Q: What is the target, and where does the antibody sit on it?

A: It is an ArsR/SmtB family metalloregulator, a transcription factor from Achromobacter. The site spans its N-terminus and a later helical stretch with neighboring strands and loops.

Q: Here is the target: MIENDIFKALADPTRRAIFEKLAAGSMNASALRAGMEISQPAMSQHLAVLRKARLVRETRQGRYVNYQVDPDGLALIAGWLAKYRAYWPARIDALAALLKDMDQ

And the starting antibody Fv: VH: EVQLQQSGPGLVKPSQTLSLTCAISGDSIDAIGISWNWIRQSPSRGLEWLGRTLWLIIGFNDYAVSVKSRITINPDTSKNQFSLQLNSVTPEDTAVYYCARELILPSNNSLNYYLDVWGQGTMVTVSS VL: QAVVTQPASVSGSPGQSITISCTGTSSEVGRLPSVSWYQQHPGKAPKLIIYEVSKRPSGISYRFSGSKSGNTASLTISGLQAEDEANYYCSSRDNSWSFGGGTKVTVL

Computed backbone of the complex, before any changes:
Amino acid sequence: MIENDIFKALADPTRRAIFEKLAAGSMNASALRAGMEISQPAMSQHLAVLRKARLVRETRQGRYVNYQVDPDGLALIAGWLAKYRAYWPARIDALAALLKDMDQ
Amino acid sequence: EVQLQQSGPGLVKPSQTLSLTCAISGDSIDAIGISWNWIRQSPSRGLEWLGRTLWLIIGFNDYAVSVKSRITINPDTSKNQFSLQLNSVTPEDTAVYYCARELILPSNNSLNYYLDVWGQGTMVTVSS
Amino acid sequence: QAVVTQPASVSGSPGQSITISCTGTSSEVGRLPSVSWYQQHPGKAPKLIIYEVSKRPSGISYRFSGSKSGNTASLTISGLQAEDEANYYCSSRDNSWSFGGGTKVTVL
């Protein structure tokens, strides 16, 4: 499902590096490639995977295409993690109680 | 039950700042998978999306191109509300302003979005 | 930016079925991936009646149904009733929301 696509997109270290560069600011594909040792076709393929996963979005700026982070895909990851956060309240309470018993 | 309660002045003078607030009950402004939107409606432009705020540890804001230079949406987690500021208003900004909750949900191969709860609306007139 | 188009008005007699079309006109998306429909009575806020093309929120009558074929989504109201007289808006969302111009439904 879409969640699997999101996780698969971020499993690749190159795609994580692209995502992290875009977290610092929007830029075009040429600027993204700066300092990365990947070809233009490889960058295009990585961006397509990130866009399909809703982790990156395009915006048109005249004749140029700029990329930026898309928080919608991240919201799904956060929702997935939050399911497990609700599972943990008893363990957090148990840890707090244990630490209290150890104070002296 | 989620409810959105709007407040703010209904009359604003040209060149001033329009300020509205949307108070959330039955949900939290930092709820995951939810974004908080402002939409306005006028006879000449119909329903027009203005922008949203989404809280994921930090705030992410998106604004419509038509108002991007003049708009700010601010979440206030301590009051569980979010605001709209629209600077330098003209009579063209006269409209009913709505806040709305947007859900972001997974589907088979994509994300799906819908505006499931709307505030009551605030008629704002921009006039001398 | 995706633009969606609706007819200005549709009418029907009580008990009949009517259909409202919503067609994407922008090449940005090429399709309508996340269509939702809103009902608005005069003086009231819009109310979500259909999401994800064809799903109904809790509390929405089964008389409302949605479908999609290609770049056109449709809202069908079966068993038309007087309270169905309202404006109906389709919408789609990519990065921003786009709303159709609305369709006024008149019950004869």

How should I read the results?

A: Numbering is sequential along each chain. All structures and binding effects, however believable, are computed rather than measured. Each variant is compared with the parent sequence, the best design up to that point.

Q: What do heavy-chain p.Ile32Pro and p.Asn108Glu do?

A: Predicted binding is essentially unchanged, so the parent sequence stays. In CDR-H1, Pro32 extends isoleucine's contact with target Ala78 to Gly79 and Ala82. In CDR-H3, position 108 only grazes target Met1 and Ile2 either way.

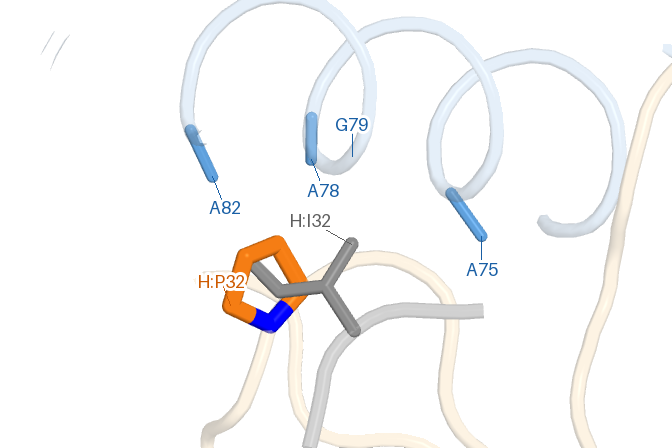
Heavy-chain p.Ile32Pro near target Ala78, Gly79 and Ala82, with the old side chain gray, the new one orange and target residues blue. Throughout, dashed lines are the polar contacts of just the one model drawn; a bond that most other predictions lack is treated as absent in the text.

Q: And heavy-chain p.Ile32Phe, p.Gly33Ile and p.Ser110Leu?

A: Predicted binding is sharply reduced, and no reliable pose emerges. Positions 32 and 33 lie by target Ala78 and Ala75, where added bulk may not fit, though Leu110 could also contribute.

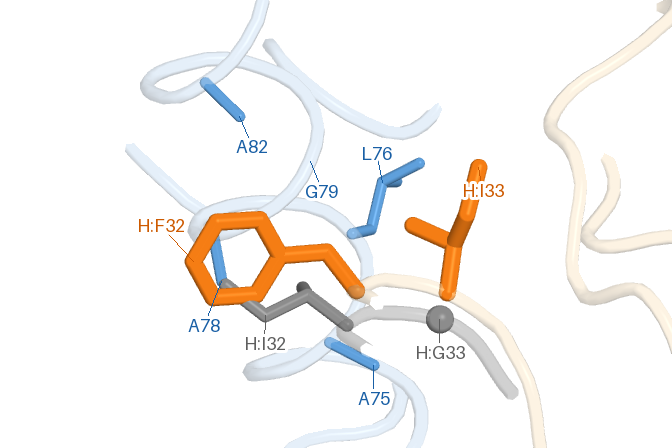
Heavy-chain p.Ile32Phe and p.Gly33Ile near target Ala75, Ala78 and Gly79.

Q: What about heavy-chain p.Ile32Pro, p.Asn109Tyr and p.Leu111Ile?

A: These are predicted to boost binding, making this the parent sequence. Pro32 rests on target Ala78 and Ala82. In CDR-H3, Tyr109 makes no lasting contact, while Ile111 keeps leucine's packing on target Arg54, Asp72 and Leu76 but loses Ile2. Heavy-chain Ile104 now meets target Ala75, and light-chain Asn95 hydrogen-bonds to Arg54. The loops may settle better, but no single change can be credited.

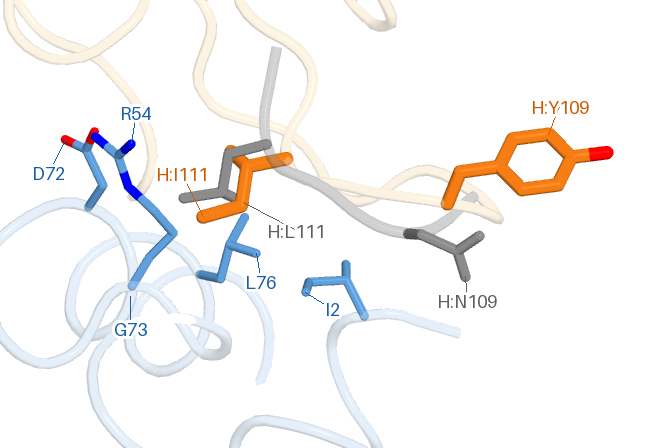
Heavy-chain p.Leu111Ile and p.Asn109Tyr with target Ile2, Arg54, Asp72 and Leu76.

Q: How do heavy-chain p.Leu54Val, p.Pro106Trp and p.Tyr113His fare?

A: They are computed to be highly unfavorable, leaving the docking uncertain. In the parent sequence, Leu54 skims target Pro71 and Ala75, Pro106 sits against Glu3 and Leu76, and Tyr113 hydrogen-bonds to Arg54 and Asp72. Tryptophan may crowd its site, and histidine may fall short of tyrosine's partners.

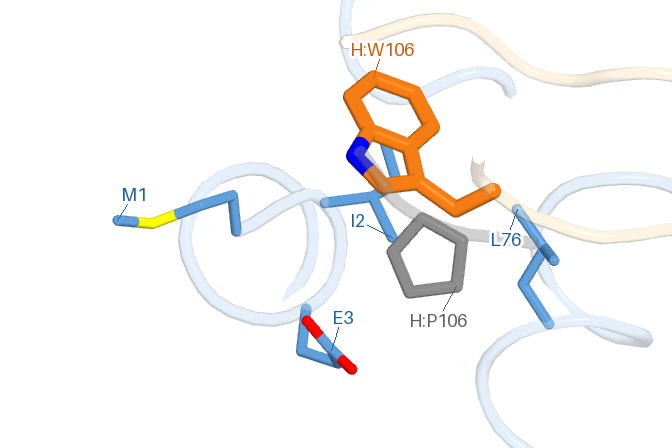
Heavy-chain p.Pro106Trp beside target Ile2, Glu3 and Leu76.

Q: What happens with heavy-chain p.Ile104Tyr and light-chain p.Arg93Gln?

A: Predicted binding is greatly reduced, with no dependable model of the complex. Tyrosine may be too large where Ile104 meets target Ala75, and neutral glutamine cannot retain Arg93's salt bridge to target Asp72.

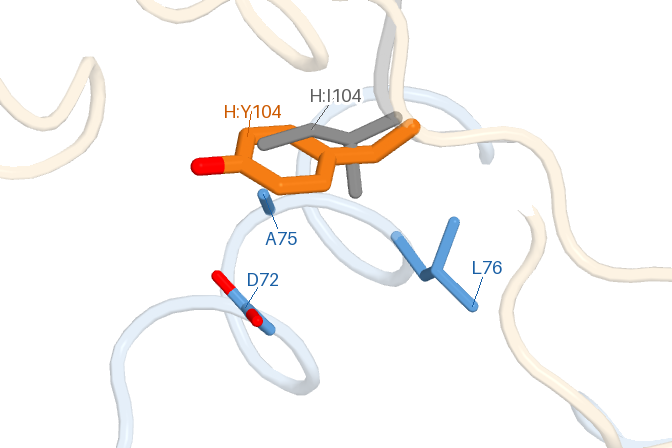
Heavy-chain p.Ile104Tyr near target Asp72, Ala75 and Leu76, with the variant overlaid on the parent sequence's pose.

Q: And heavy-chain p.Phe60Leu, p.Pro106Val and p.Tyr113Ile?

A: They are predicted to diminish binding severely, and the antibody's placement is unresolved. The changes remove Phe60's ring from target Pro71, Pro106's rigidity beside Leu76, and Tyr113's capacity to hydrogen-bond with Arg54 and Asp72. Any of these could matter.

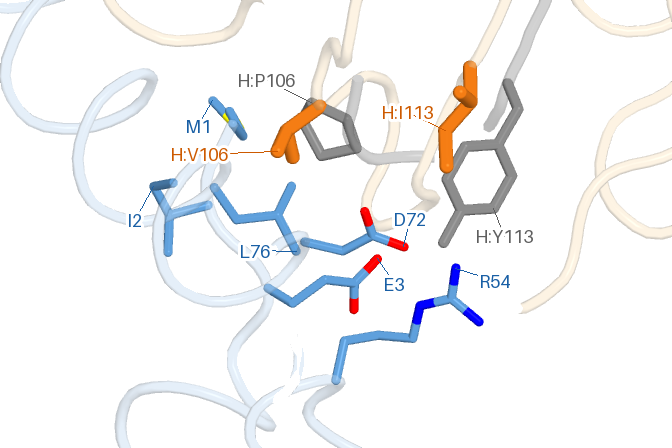
Heavy-chain p.Pro106Val and p.Tyr113Ile with target Glu3, Arg54, Asp72 and Leu76.

Q: What of heavy-chain p.Pro32Lys with light-chain p.Asn95Trp?

A: The pair is computed to be strongly unfavorable and yields no trustworthy pose. Charged lysine may suit target Ala78 and Ala82 poorly, while bulky tryptophan probably cannot reproduce Asn95's hydrogen bonds to target Arg54 and Arg57.

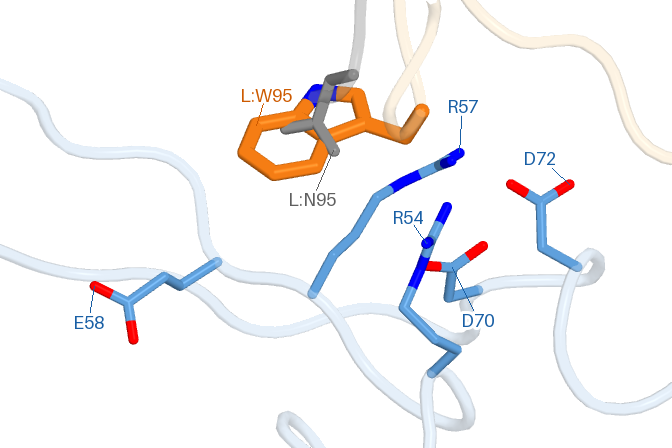
Light-chain p.Asn95Trp near target Arg54, Arg57 and Asp70.

Q: What follows from heavy-chain p.Ser110Glu and light-chain p.Val53Asp?

A: Predicted binding is about unchanged, so neither is kept. Position 110 still only brushes target Ile2, and position 53 in CDR-L2 stays clear of the target, so the new charges apparently find no partner.

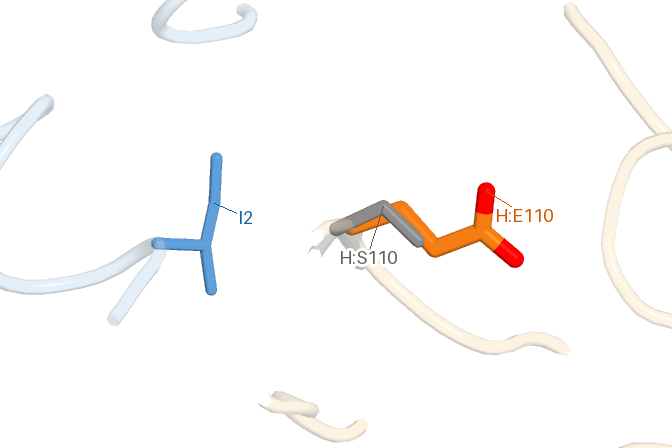
Heavy-chain p.Ser110Glu beside target Ile2.

Q: How about heavy-chain p.Leu56Val and p.Phe60Leu?

A: Predicted binding is reduced. Leu56 in CDR-H2 covers target Pro71, Leu74 and Ala75, whereas the shorter valine loses these contacts. Leu60 still touches Pro71. Thinner coverage of this hydrophobic patch is a plausible cause.

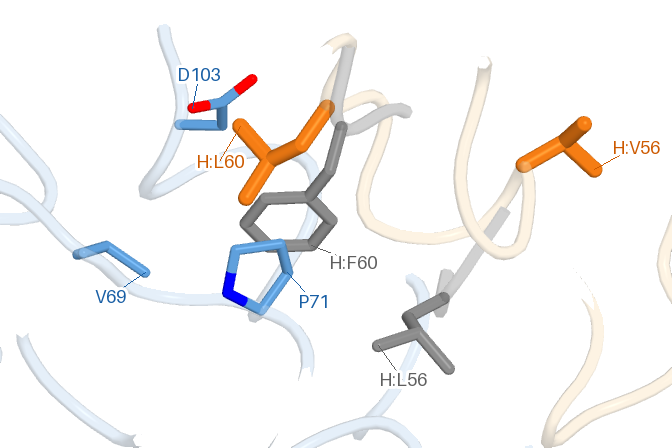
Heavy-chain p.Leu56Val and p.Phe60Leu near target Val69 and Pro71, with the earlier binder overlaid on the new pose.

Q: And heavy-chain p.Gly33Thr, p.Phe60Tyr and p.Asn112Gly?

A: They are computed to be neutral, and the parent sequence stands. Tyr60 stays on target Pro71 and adds a hydrogen bond to Arg57, Thr33 skims Ala75 and Gly79, and position 112 remains out of contact. Heavy-chain Ile57 gains target Pro71 and Leu74, but heavy-chain Leu56 and Pro32 lose some packing, perhaps cancelling the gains.

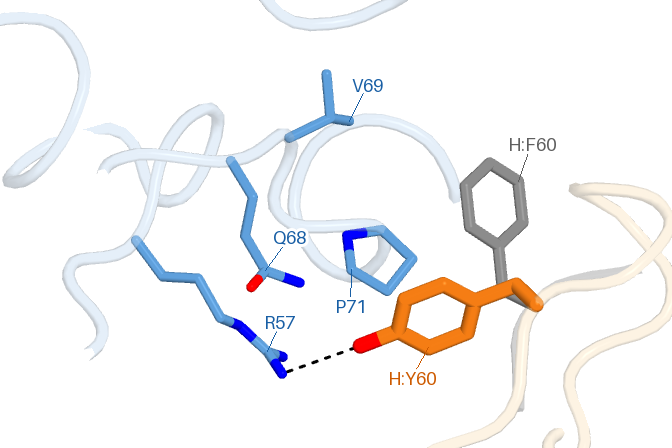
Heavy-chain p.Phe60Tyr with target Arg57, Val69 and Pro71.

Q: What about heavy-chain p.Ala31Asn and p.Asn108Glu with light-chain p.Arg93Lys?

A: Predicted binding holds level, and none is retained. Positions 31 and 108 remain peripheral. Lys93 loses arginine's salt bridge to target Asp72, and light-chain Asp94 and Asn95 lose their bonds to Arg54. Heavy-chain Arg52 pairs with Asp72 instead and heavy-chain Ser107 bonds to the Ile2 backbone, which may compensate.

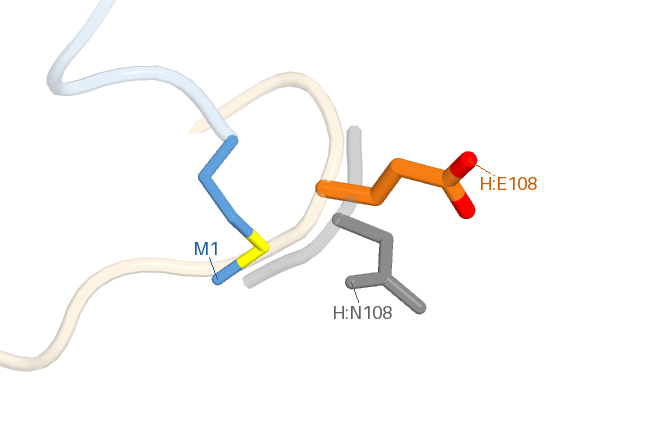
Heavy-chain p.Asn108Glu beside target Met1.

Q: And heavy-chain p.Ser110Lys with light-chain p.Asp94Trp and p.Asn95Gln?

A: Predicted binding is much the same, so the parent sequence remains. In CDR-L3, Trp94 trades a salt bridge and backbone hydrogen bond with target Arg54 for packing. Gln95 lies against Arg57 without asparagine's hydrogen bonds. Lys110 hardly reaches target Ile2, though heavy-chain Asn108 gains a backbone bond there. These light-chain polar contacts seem replaceable.

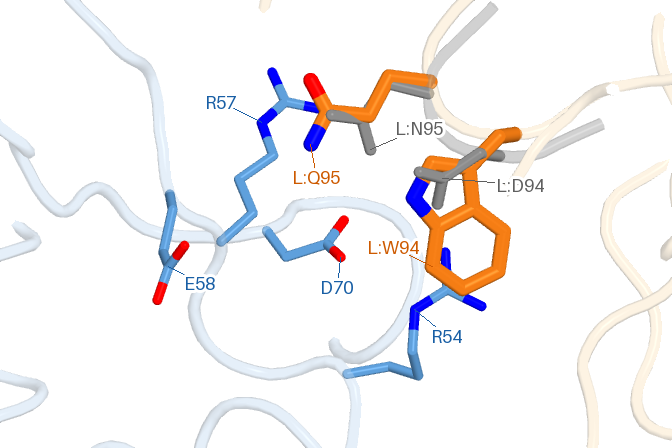
Light-chain p.Asp94Trp and p.Asn95Gln with target Arg54 and Arg57.

Q: What do heavy-chain p.Gly33Thr, p.Leu54Tyr and p.Ser110Glu do?

A: Predicted binding is improved, and this becomes the parent sequence. Where Leu54 only skimmed the surface, Tyr54 packs against target Pro71 and hydrogen-bonds to Asp72. Thr33 reaches target Leu76, Glu110 stays marginal, and heavy-chain Ser107 gains a backbone bond to Ile2. Thr33 and Glu110 each appear in earlier neutral variants, which points toward tyrosine's ring and hydroxyl without isolating them.

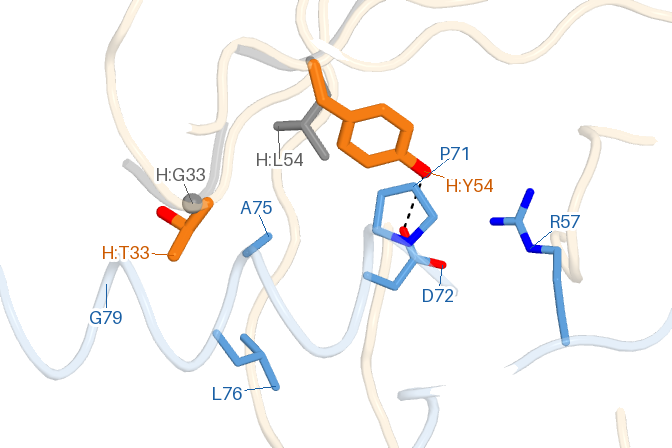
Heavy-chain p.Leu54Tyr and p.Gly33Thr with target Pro71, Asp72 and Leu76.

Q: What about heavy-chain p.Ser107Arg and p.Glu110Asp?

A: They are computed to make little difference and are not adopted. Arg107 keeps the bond to target Ile2, which uses only backbone atoms. Asp110 gains a salt bridge to target Arg54 as light-chain Asp94 loses its own, apparently an even exchange.

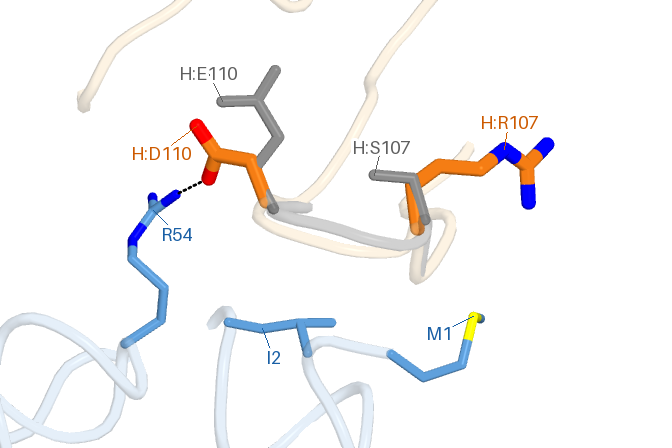
Heavy-chain p.Ser107Arg and p.Glu110Asp with target Ile2 and Arg54.

Q: And heavy-chain p.Trp55Pro with p.Asn108Glu?

A: The pair is computed to be favorable and joins the parent sequence. Position 108 goes from grazing target Ile2 to a backbone hydrogen bond with it. Neither residue at 55 holds a contact, but proline may reshape CDR-H2: heavy-chain Ile57 takes up target Pro71 and Leu74 as heavy-chain Leu56 leaves Leu74 and Ala75. The two contributions cannot be separated.

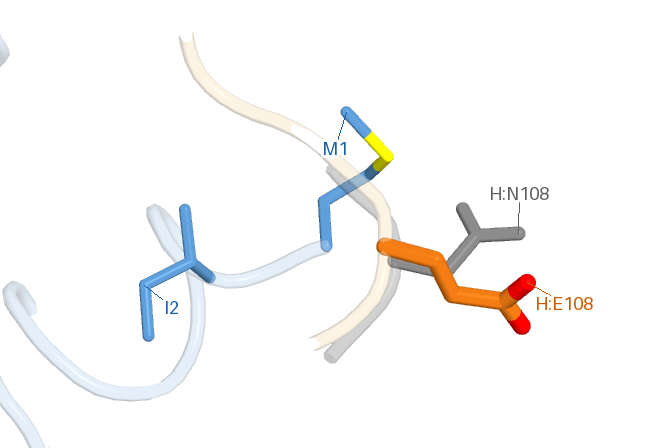
Heavy-chain p.Asn108Glu with target Met1 and Ile2.

Q: How do heavy-chain p.Phe60Val and light-chain p.Asn95Asp fare?

A: They are predicted to diminish binding. Val60 keeps target Pro71 but loses phenylalanine's contact with Val69. Asp95 replaces a hydrogen bond to target Arg54 with salt bridges to Arg54 and Arg57, yet sits near the similarly charged Asp70. Lost packing or repulsion may outweigh those bridges.

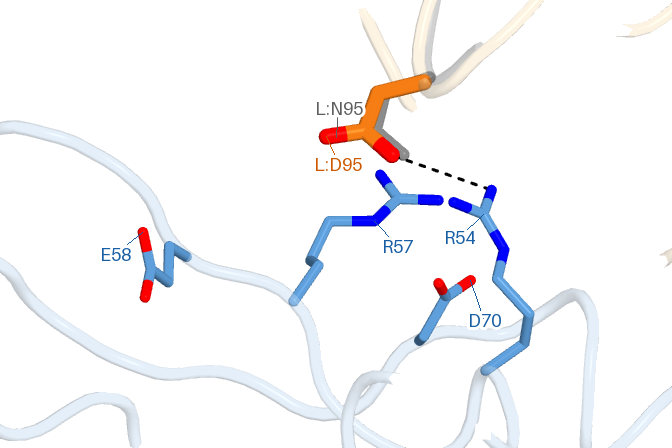
Light-chain p.Asn95Asp among target Arg54, Arg57 and Asp70.

Q: And heavy-chain p.Ile34Val, p.Leu56Phe and p.Ile57Leu?

A: Predicted binding is effectively unchanged, so these are left out. Position 34 stays off the target, Phe56 firms up a faint contact with target Ala78, and Leu57 covers Pro71 and Leu74 as isoleucine does.

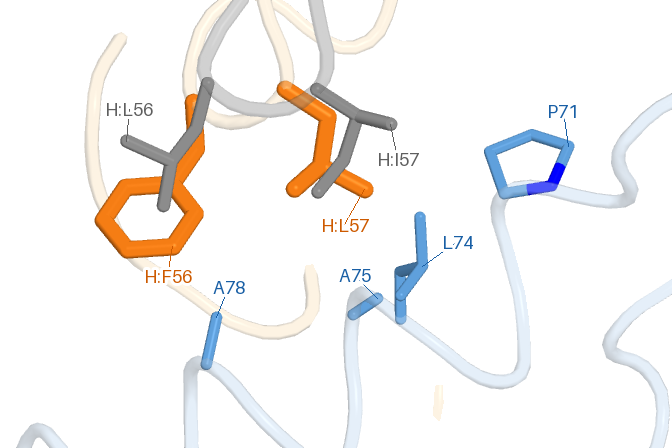
Heavy-chain p.Leu56Phe and p.Ile57Leu with target Pro71, Leu74 and Ala78.

Q: Which design is best overall?

A: The one carrying heavy-chain p.Ile32Pro, p.Gly33Thr, p.Leu54Tyr, p.Trp55Pro, p.Asn108Glu, p.Asn109Tyr, p.Ser110Glu and p.Leu111Ile. Its predicted binding is greatly improved over the start, with moderate confidence in the interface.

Its sequence is: VH: EVQLQQSGPGLVKPSQTLSLTCAISGDSIDAPTISWNWIRQSPSRGLEWLGRTYPLIIGFNDYAVSVKSRITINPDTSKNQFSLQLNSVTPEDTAVYYCARELILPSEYEINYYLDVWGQGTMVTVSS VL: QAVVTQPASVSGSPGQSITISCTGTSSEVGRLPSVSWYQQHPGKAPKLIIYEVSKRPSGISYRFSGSKSGNTASLTISGLQAEDEANYYCSSRDNSWSFGGGTKVTVL

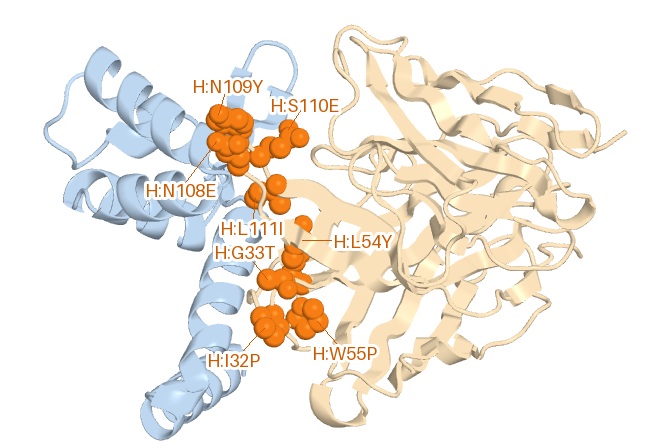
The final complex, with the target pale blue, the binder pale orange and side chains that differ from the start as orange spheres.

Q: What does this target want from a binder?

A: The predictions favor hydrophobic coverage of target Val69, Pro71 and Leu74, with an aromatic ring at heavy-chain 60 and isoleucine or leucine at 57. They favor compact residues along target Ala75 to Ala82, namely heavy-chain Pro32, Thr33, Ile104, Pro106 and Ile111. Heavy-chain Tyr54 and Tyr113 supply hydrogen bonds to target Asp72, the latter also to Arg54, while the backbone of heavy-chain 107 and 108 pairs with target Ile2. Light-chain 93 to 95 offer polar partners for this charged region, with some latitude.

Judging from combined changes, the predictions disfavor large side chains at heavy-chain 32, 33, 104 and 106, replacing Tyr113, shrinking Phe60, and tryptophan or aspartate at light-chain 95. Extra salt bridges do not by themselves ensure better predicted binding.